Designing a minibinder for a CULT domain-containing protein

The target is a CULT domain-containing protein from Filarioidea.

Target sequence: MLVGGARSGSWSGSRAKGGDVVSSNILIDIQVYHRYMYLLWLMCYVVLTVPAGSMTLLCRNCGHSIVKGSALTNEKSAKAIRSYNMSILGRNQLVQVFENAVPEKFDVITASTAELELTGKSHIADTWWPNYEWTVCICPRCGFHLGWSFQSGNIQAKVHKSFVGLVLDYLISEGYVNVMTWVPQFGDG

Starting binder sequence: MARSPELRRLLDRYLDLQYEGQEYFSRIPDDEADSPEVQRLREVRRREMREAREEYMRELRRER

Backbone model:
């Protein structure tokens, strides 16, 4: 049961088991020992690196990994016309609804970083986060428009803060592959 | 995957419409924002943007 976490420095397991076969003969069969340690390292490495917790949101169009749950943030904006909370990858996330000037509505979540390709110039017009310029972001694999990168334009401070806004409807949870049927649902028109 | 020149053209077209719409409508004075003429222009632009996005998406699927 206690296979979670880094007990004794490994996630084994199904979590913490490794085939630790302590030979009752304390023989110093160093070659066998090294093989066991190597196998334990591989198994621990796999368990530690195959985390149920490395869940990501994928591009809904092509399945490319876009953002890990650990990178999700809650960058609040007074420009949101409404907001709500939602469980995303096991995290309670703020979803904010924005409307551009056209208008078109987007349910947006934010992240500190994501696997995106920035395209075009940055713009300040009609930004959803005051003093932030935005740049369109597309899926680096298929080019689907997934959101925007926001960079601080604050003249008085060094510009070091940035984050991304992602359109929730254009993403799909990695864990839903077996239970979801992808259905195009664009436009509420 | 590398994107073809046609996909790039369609994407740029959609993004240009998005940028141009934001520039245009954000400058409309508040006292004109609800006029029937402005509302018709918003509806036209929404349709154009939707059609451009759909054209891009169709080509994206065709090339995959």
């Amino acid at each position: 049961m206690l296979v979670g976490g880094a007990r004794s420095g490994s996630w084994s397991g199904s979590r913490a088991k490794g085939g630790d076969v302590v030979s009752s003969n304390i023989l110093i069969d160093i070659q066998v020992y090294h093989r066991y340690m190597y196998l334990l390292w591989l198994m621990c490495y796999v368990v530690l690196t195959v985390p149920a917790g490395s869940m990501t949101l994928l591009c809904r169009n092509c399945g490319h990994s876009i953002v890990k749950g650990s990178a999700l943030t809650n960058e609040k904006s007074a420009k949101a016309i409404r907001s709500y909370n939602m469980s995303i990858l096991g995290r309670n996330q703020l979803v904010q609804v924005f409307e551009n000037a056209v208008p078109e509505k987007f349910d947006v979540i934010t992240a500190s970083t994501a696997e995106l390709e920035l395209t075009g110039k940055s713009h300040i017009a009609d930004t959803w986060w005051p003093n932030y310029e935005w740049t369109v972001c597309i899926c680096p694999r298929c080019g689907f428009h997934l959101g925007w990168s926001f960079q601080s334009g604050n003249i008085q401070a060094k510009v070091h803060k940035s984050f991304v806004g992602l359109v929730l409807d254009y993403l799909i949870s990695e864990g839903y592959v077996n239970v979801m049927t992808w259905v195009p649902q664009f436009g509420d028109g | 995957m590398a994107r073809s020149p046609e996909l790039r053209r369609l994407l740029d077209r959609y993004l240009d419409l998005q940028y141009e719409g934001q520039e245009y409508f954000s400058r409309i004075p508040d006292d004109e924002a609800d006029s029937p003429e402005v509302q018709r222009l918003r509806e036209v632009r929404r349709r154009e943007m939707r059609e451009a996005r759909e054209e891009y998406m169709r080509e994206l699927r065709r090339e995959r």

Nothing here was measured in an experiment: all structures and effects on binding are computational predictions.

Does Y19L, in the first helix, make the starting design a weaker binder? No, predicted binding is about the same. Neither version settles into a reliable position on the target, so contacts cannot tell us how tyrosine and leucine compare here. The starting design remains the parent sequence, the best so far, on which the next candidate is built.

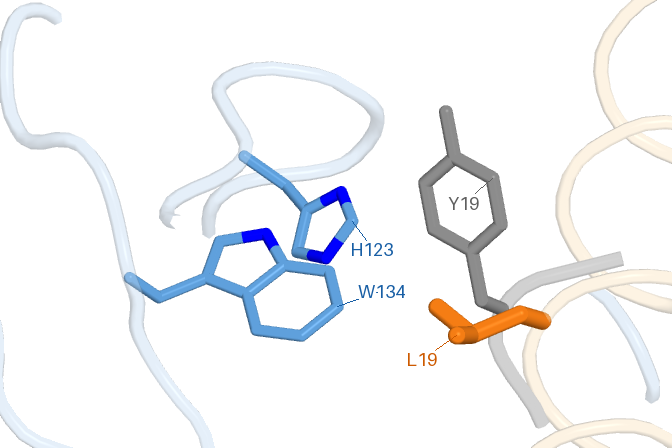
The binder's Y19L near the target's H123 and W134, with the old side chain in gray, the new one in orange and target residues in blue. Throughout, dashed lines are the polar contacts of just the one model drawn; the text follows the consensus of the predictions, so the two can differ.

If you tried M57V in the second helix, what would you anticipate? An improvement in predicted binding. The methionine version has no dependable placement, whereas V57 rests against F144 in a target loop. A compact, branched hydrocarbon may suit this aromatic ring better than a long, flexible side chain, though there are no earlier contacts to compare. M57V enters the parent sequence.

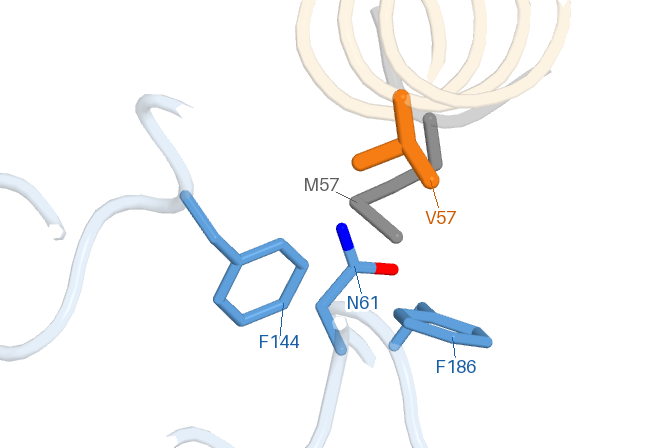
The binder's M57V with the target's N61, F144 and F186.

Should I prioritize Q18Y together with F25L, both in the first helix? Yes, predicted binding rises sharply. The binder's Q18 only grazes the target's N100, V136, H145 and W148. Y18 lies against W134, V136, H145 and W148 and forms a hydrogen bond with W148. This largely aromatic patch, mostly on target strands, plausibly favors a broad ring with a polar tip. At binder position 25, leucine touches the target's A101 just as phenylalanine does.

Elsewhere, the binder's L15 gains contact with the target's T119, and its Y19 gains hydrogen bonds to T119 and the V136 backbone. The binder's L11 leaves the target's I138, and its R46 leaves P103. The contacts point toward Q18Y, but the substitutions arrive together, so neither can take the credit alone. Both are carried forward.

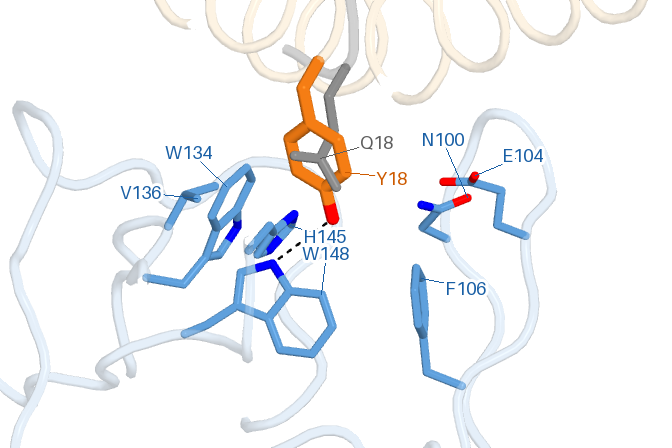
The binder's Q18Y with the target's N100, E104, F106, W134, V136, H145 and W148.

Does combining M1A and R50H weaken binding? No, it is predicted to stay about the same. M1, at the binder's loop-like tip, only brushes the target's R141, and alanine makes no lasting contact. In the second helix, R50 has no stable partner, while histidine just reaches the target's E104. Both positions seem peripheral, and the parent sequence stays as it is.

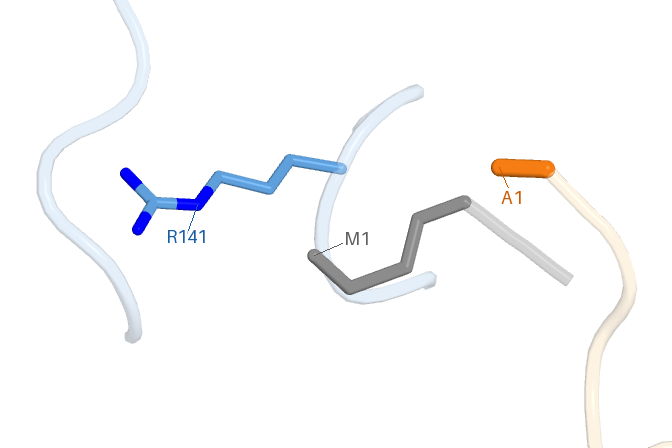
The binder's M1A with the target's R141.

What would you expect from Y18R in the first helix? A steep decline in predicted binding. Arginine forms a salt bridge with the target's E104 and still touches H145, but gives up the tyrosine's packing on W134, V136 and W148 and its hydrogen bond to W148. The binder's Q22 gains a hydrogen bond to the target's D126, while its L15 and Y19 lose their contacts with T119, and Y19 also leaves W134. Since neither glutamine nor arginine covers this patch as tyrosine does, the ring probably anchors the helix in a way that a new charge pair cannot replace. Y18 stays.

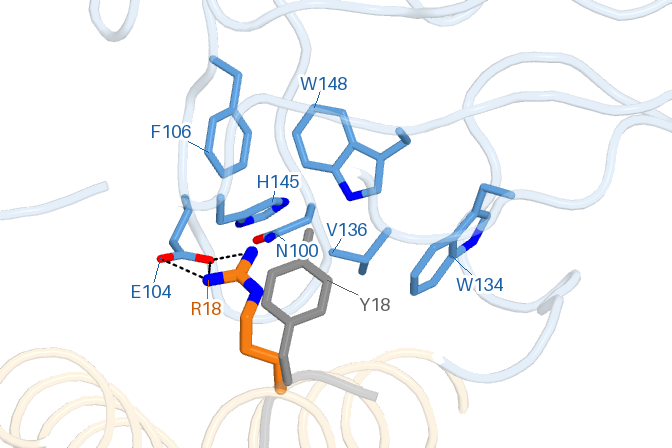
The binder's Y18R with the target's N100, E104, F106, W134, V136, H145 and W148.

Is R64H, at the binder's last residue, worth prioritizing? There is no particular reason to, as computed binding hardly moves. Arginine lies against the target's N61 and hydrogen-bonds to its backbone, whereas histidine only skims R141 and C142. Contacts made by a mobile chain end may be worth little. The substitution is not adopted.

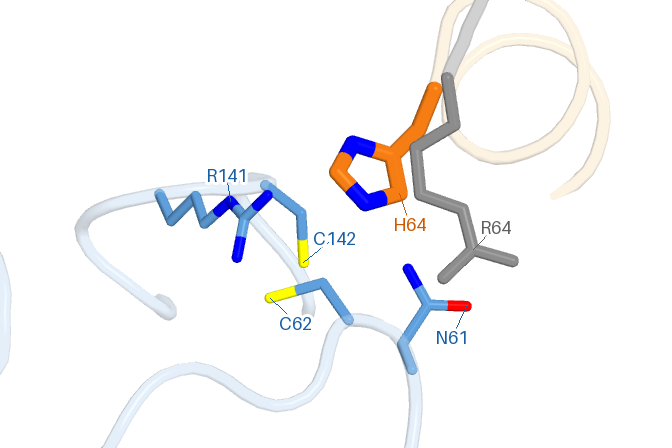
The binder's R64H with the target's N61, C62, R141 and C142.

Do M1E and M49Y together make a weaker binder? Yes, a much weaker one in the prediction. Glutamate at the binder's tip loses the faint contact with the target's R141. In the second helix, M49 packs against the target's V102, and tyrosine keeps that contact while adding packing and a hydrogen bond with E104. Meanwhile, the binder's Y19 loses its hydrogen bonds to the target's T119 and V136 backbone.

The bulkier residue at 49 may nudge the binder out of position. The earlier tolerance of alanine at position 1 fits that idea, but does not clear glutamate, so the cause remains open. Neither substitution is kept.

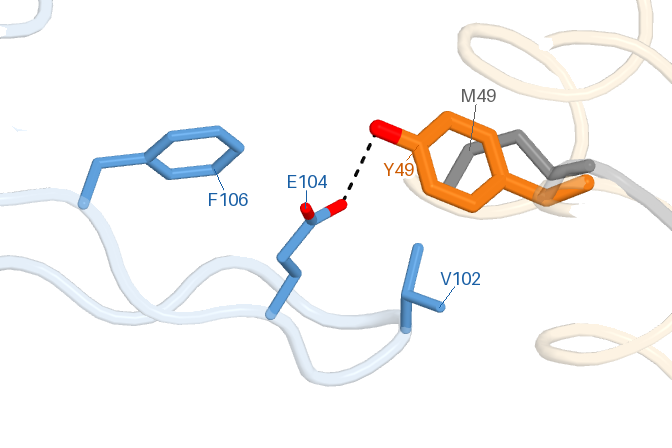
The binder's M49Y with the target's V102, E104 and F106.

If you paired L15M in the first helix with R42F in the second, what would you anticipate? A large drop in predicted binding. Methionine touches the same target residues as leucine, T119 and V136. The binder's R42 donates a hydrogen bond to the backbone of the target's A101, which phenylalanine cannot do, and the ring makes only glancing contact with V102. The binder's Y19 also shifts, bonding to the backbone of the target's T119 in place of its side chain and packing against G120. A poorer fit at 15, a greasy ring beside polar backbone at 42, or both could be responsible. The parent sequence is retained.

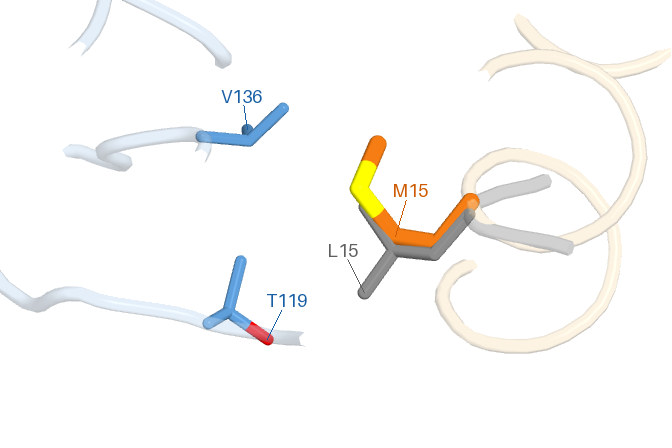
The binder's L15M with the target's T119 and V136.

Should I prioritize R42K on its own? Not especially, since predicted binding is essentially unchanged. Lysine loses the hydrogen bond to the target's A101 backbone and only brushes A101 and V102. The binder's R46, a helical turn away, picks up a hydrogen bond to the target's V102 backbone and packing on P103, which may compensate. The bond from position 42 thus looks dispensable, and its loss alone is unlikely to explain the previous candidate. R42 stays.

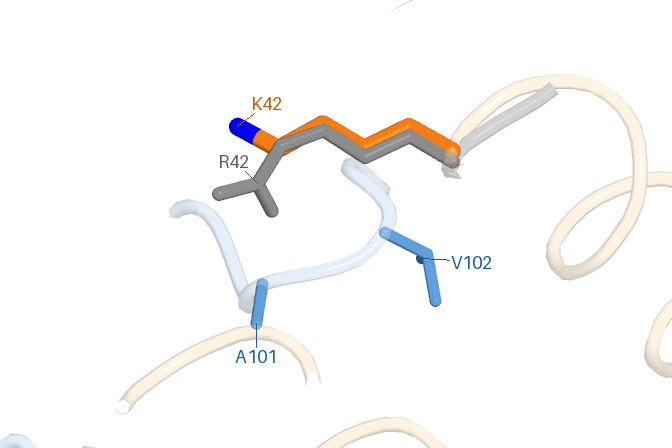
The binder's R42K with the target's A101 and V102.

Does R50S, in the second helix, weaken the binder? No, modelled binding is about the same. Neither arginine nor serine holds a lasting contact with the target. Along with the histidine tried earlier, this suggests that position 50 is outside the working interface. The parent sequence is unchanged.

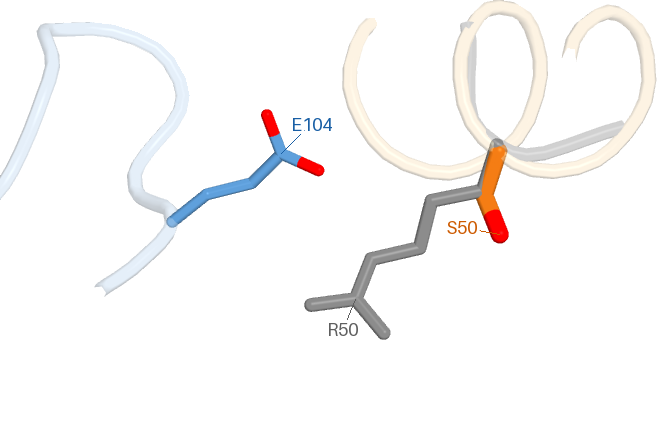
The binder's R50S with the target's E104.

What outcome would you expect from Y19R in the first helix? Essentially no change in predicted binding. Arginine keeps the tyrosine's packing on the target's H123, W134 and V136. It hydrogen-bonds to the T119 backbone, replacing tyrosine's bonds to the T119 side chain and V136 backbone. Elsewhere, the binder's Y56 gains a hydrogen bond to the target's H145 backbone, its L15 leaves T119, and its R53 loses a salt bridge with E104.

A long side chain with a flat, hydrogen-bonding end seems able to stand in for tyrosine here. Losing Y19's particular hydrogen bonds is therefore not enough to explain the declines in other candidates. Y19 remains.

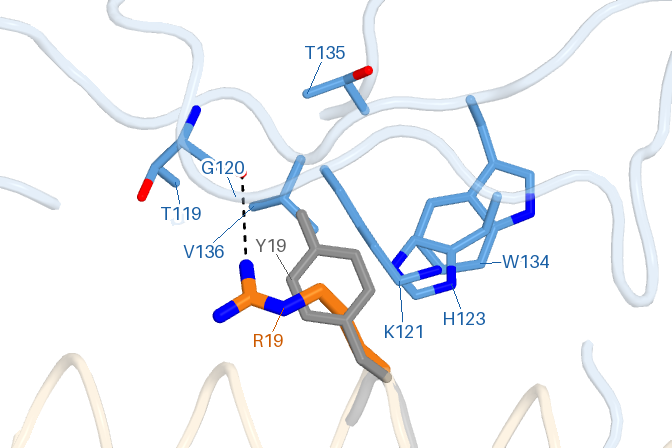
The binder's Y19R with the target's T119, G120, K121, H123, W134, T135 and V136.

Should L15K, also in the first helix, be a priority? No, predicted binding falls. Leucine packs against the target's T119 and V136, while lysine touches and hydrogen-bonds to T119 but lets go of V136. The binder's Y19 switches its hydrogen bond from that threonine's side chain to its backbone. The binder's L11 gains packing on the target's I138, and its Y56 bonds to the H145 backbone. Even so, trading hydrophobic contact with valine for a charged group is probably a poor exchange. L15 is kept.

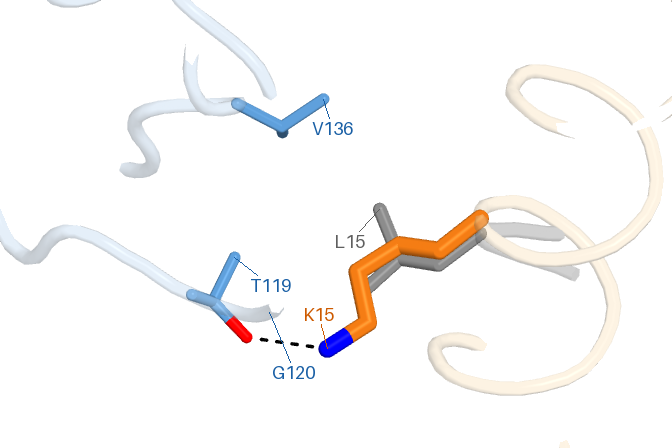
The binder's L15K with the target's T119, G120 and V136.

Does E23L, farther along the first helix, make a weaker binder? Yes, it is predicted to be far weaker. Glutamate hydrogen-bonds to the target's H123 and rests against A125. Leucine cannot make that bond and scarcely reaches A125, and the binder's Y19 again moves its bond to the target's T119 backbone. This loop appears to favor a polar partner, although the contacts do not fully explain so large a loss. E23 stays.

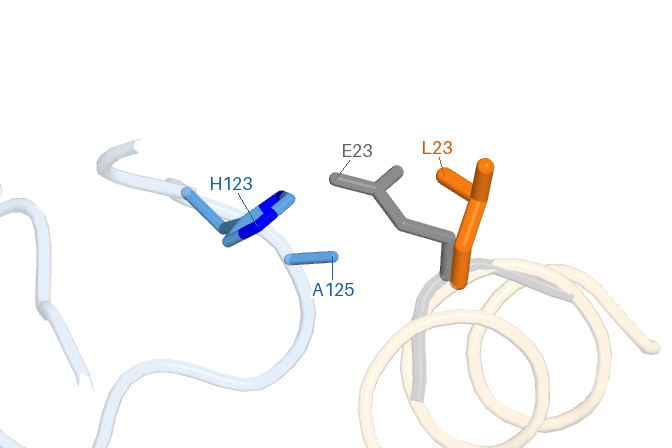
The binder's E23L with the target's H123 and A125.

If you tried Y56I in the second helix, what would you anticipate? A gain in predicted binding. Tyrosine lies against the target's G143 and hydrogen-bonds to its backbone, whereas isoleucine packs on F144, as the binder's neighboring V57 does. The binder's L11 now reaches the target's G143, and its R3 packs on C142 and bonds to the R141 backbone. The smaller, branched side chain may let both helices settle more closely around this loop, outweighing the lost hydrogen bond. Y56I joins the parent sequence.

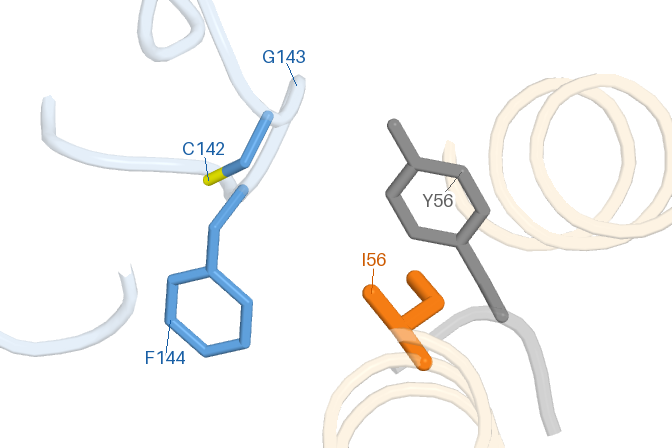
The binder's Y56I with the target's C142, G143 and F144.

Should I prioritize L7H, early in the first helix? No, computed binding declines. Leucine only grazes the target's C142, while histidine packs against it and hydrogen-bonds to its backbone, and the binder's L11 gains contact with the target's I138. However, the binder's R3 loses its hold on the target's R141 and C142, and its M49 leaves E104. Histidine may be displacing R3 from the loop, so that a local gain costs more elsewhere. L7 is retained.

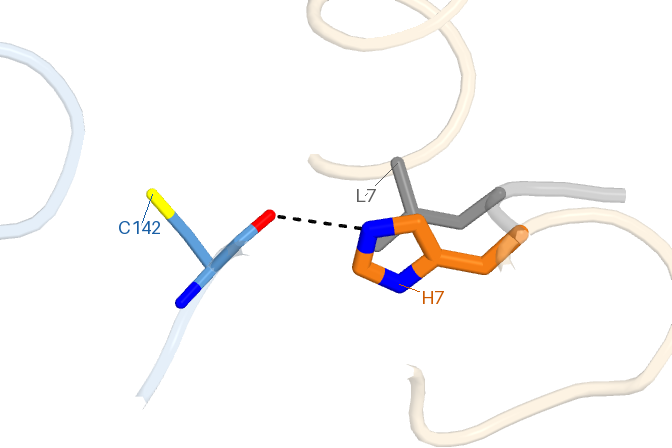
The binder's L7H with the target's C142.

Which design is best overall? It is the one carrying Q18Y, F25L, Y56I and M57V, which has a confidently modelled interface and is predicted to bind far better than the start.

Final binder sequence: MARSPELRRLLDRYLDLYYEGQEYLSRIPDDEADSPEVQRLREVRRREMREAREEIVRELRRER

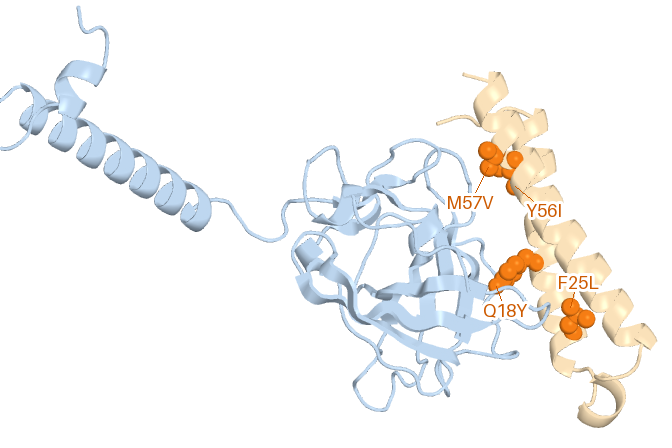
The whole final complex, with the target in pale blue, the binder in pale orange and the side chains that differ from the start as orange spheres.

What does this target want from a binder? On the first helix, the predictions favor an aromatic anchor, Y18, against the target's W134, V136, H145 and W148. Around it they favor leucine at binder position 15 for the target's T119 and V136, tyrosine or arginine at 19 for H123 and W134, and glutamate at 23 beside H123, although that glutamate shows only packing in the final model. On the second helix they favor compact, branched hydrophobic residues at 56 and 57 against the target's F144.

In the final model, the binder's L25, R42 and R46 also meet the target's A101–V102 loop, its R53 forms a salt bridge with E104, and its R3 pairs with E117 and bonds to the backbone from C139 to R141. Binder positions 50 and 64 tolerate the alternatives tried, as do position 1 with alanine and position 42 with lysine.

The predictions argue against arginine at binder position 18, lysine at 15, leucine at 23 and histidine at 7, and against the pairs M1E with M49Y and L15M with R42F. A new hydrogen bond or salt bridge is not enough by itself: the favored designs keep the target's hydrophobic patches covered and preserve the contacts around them.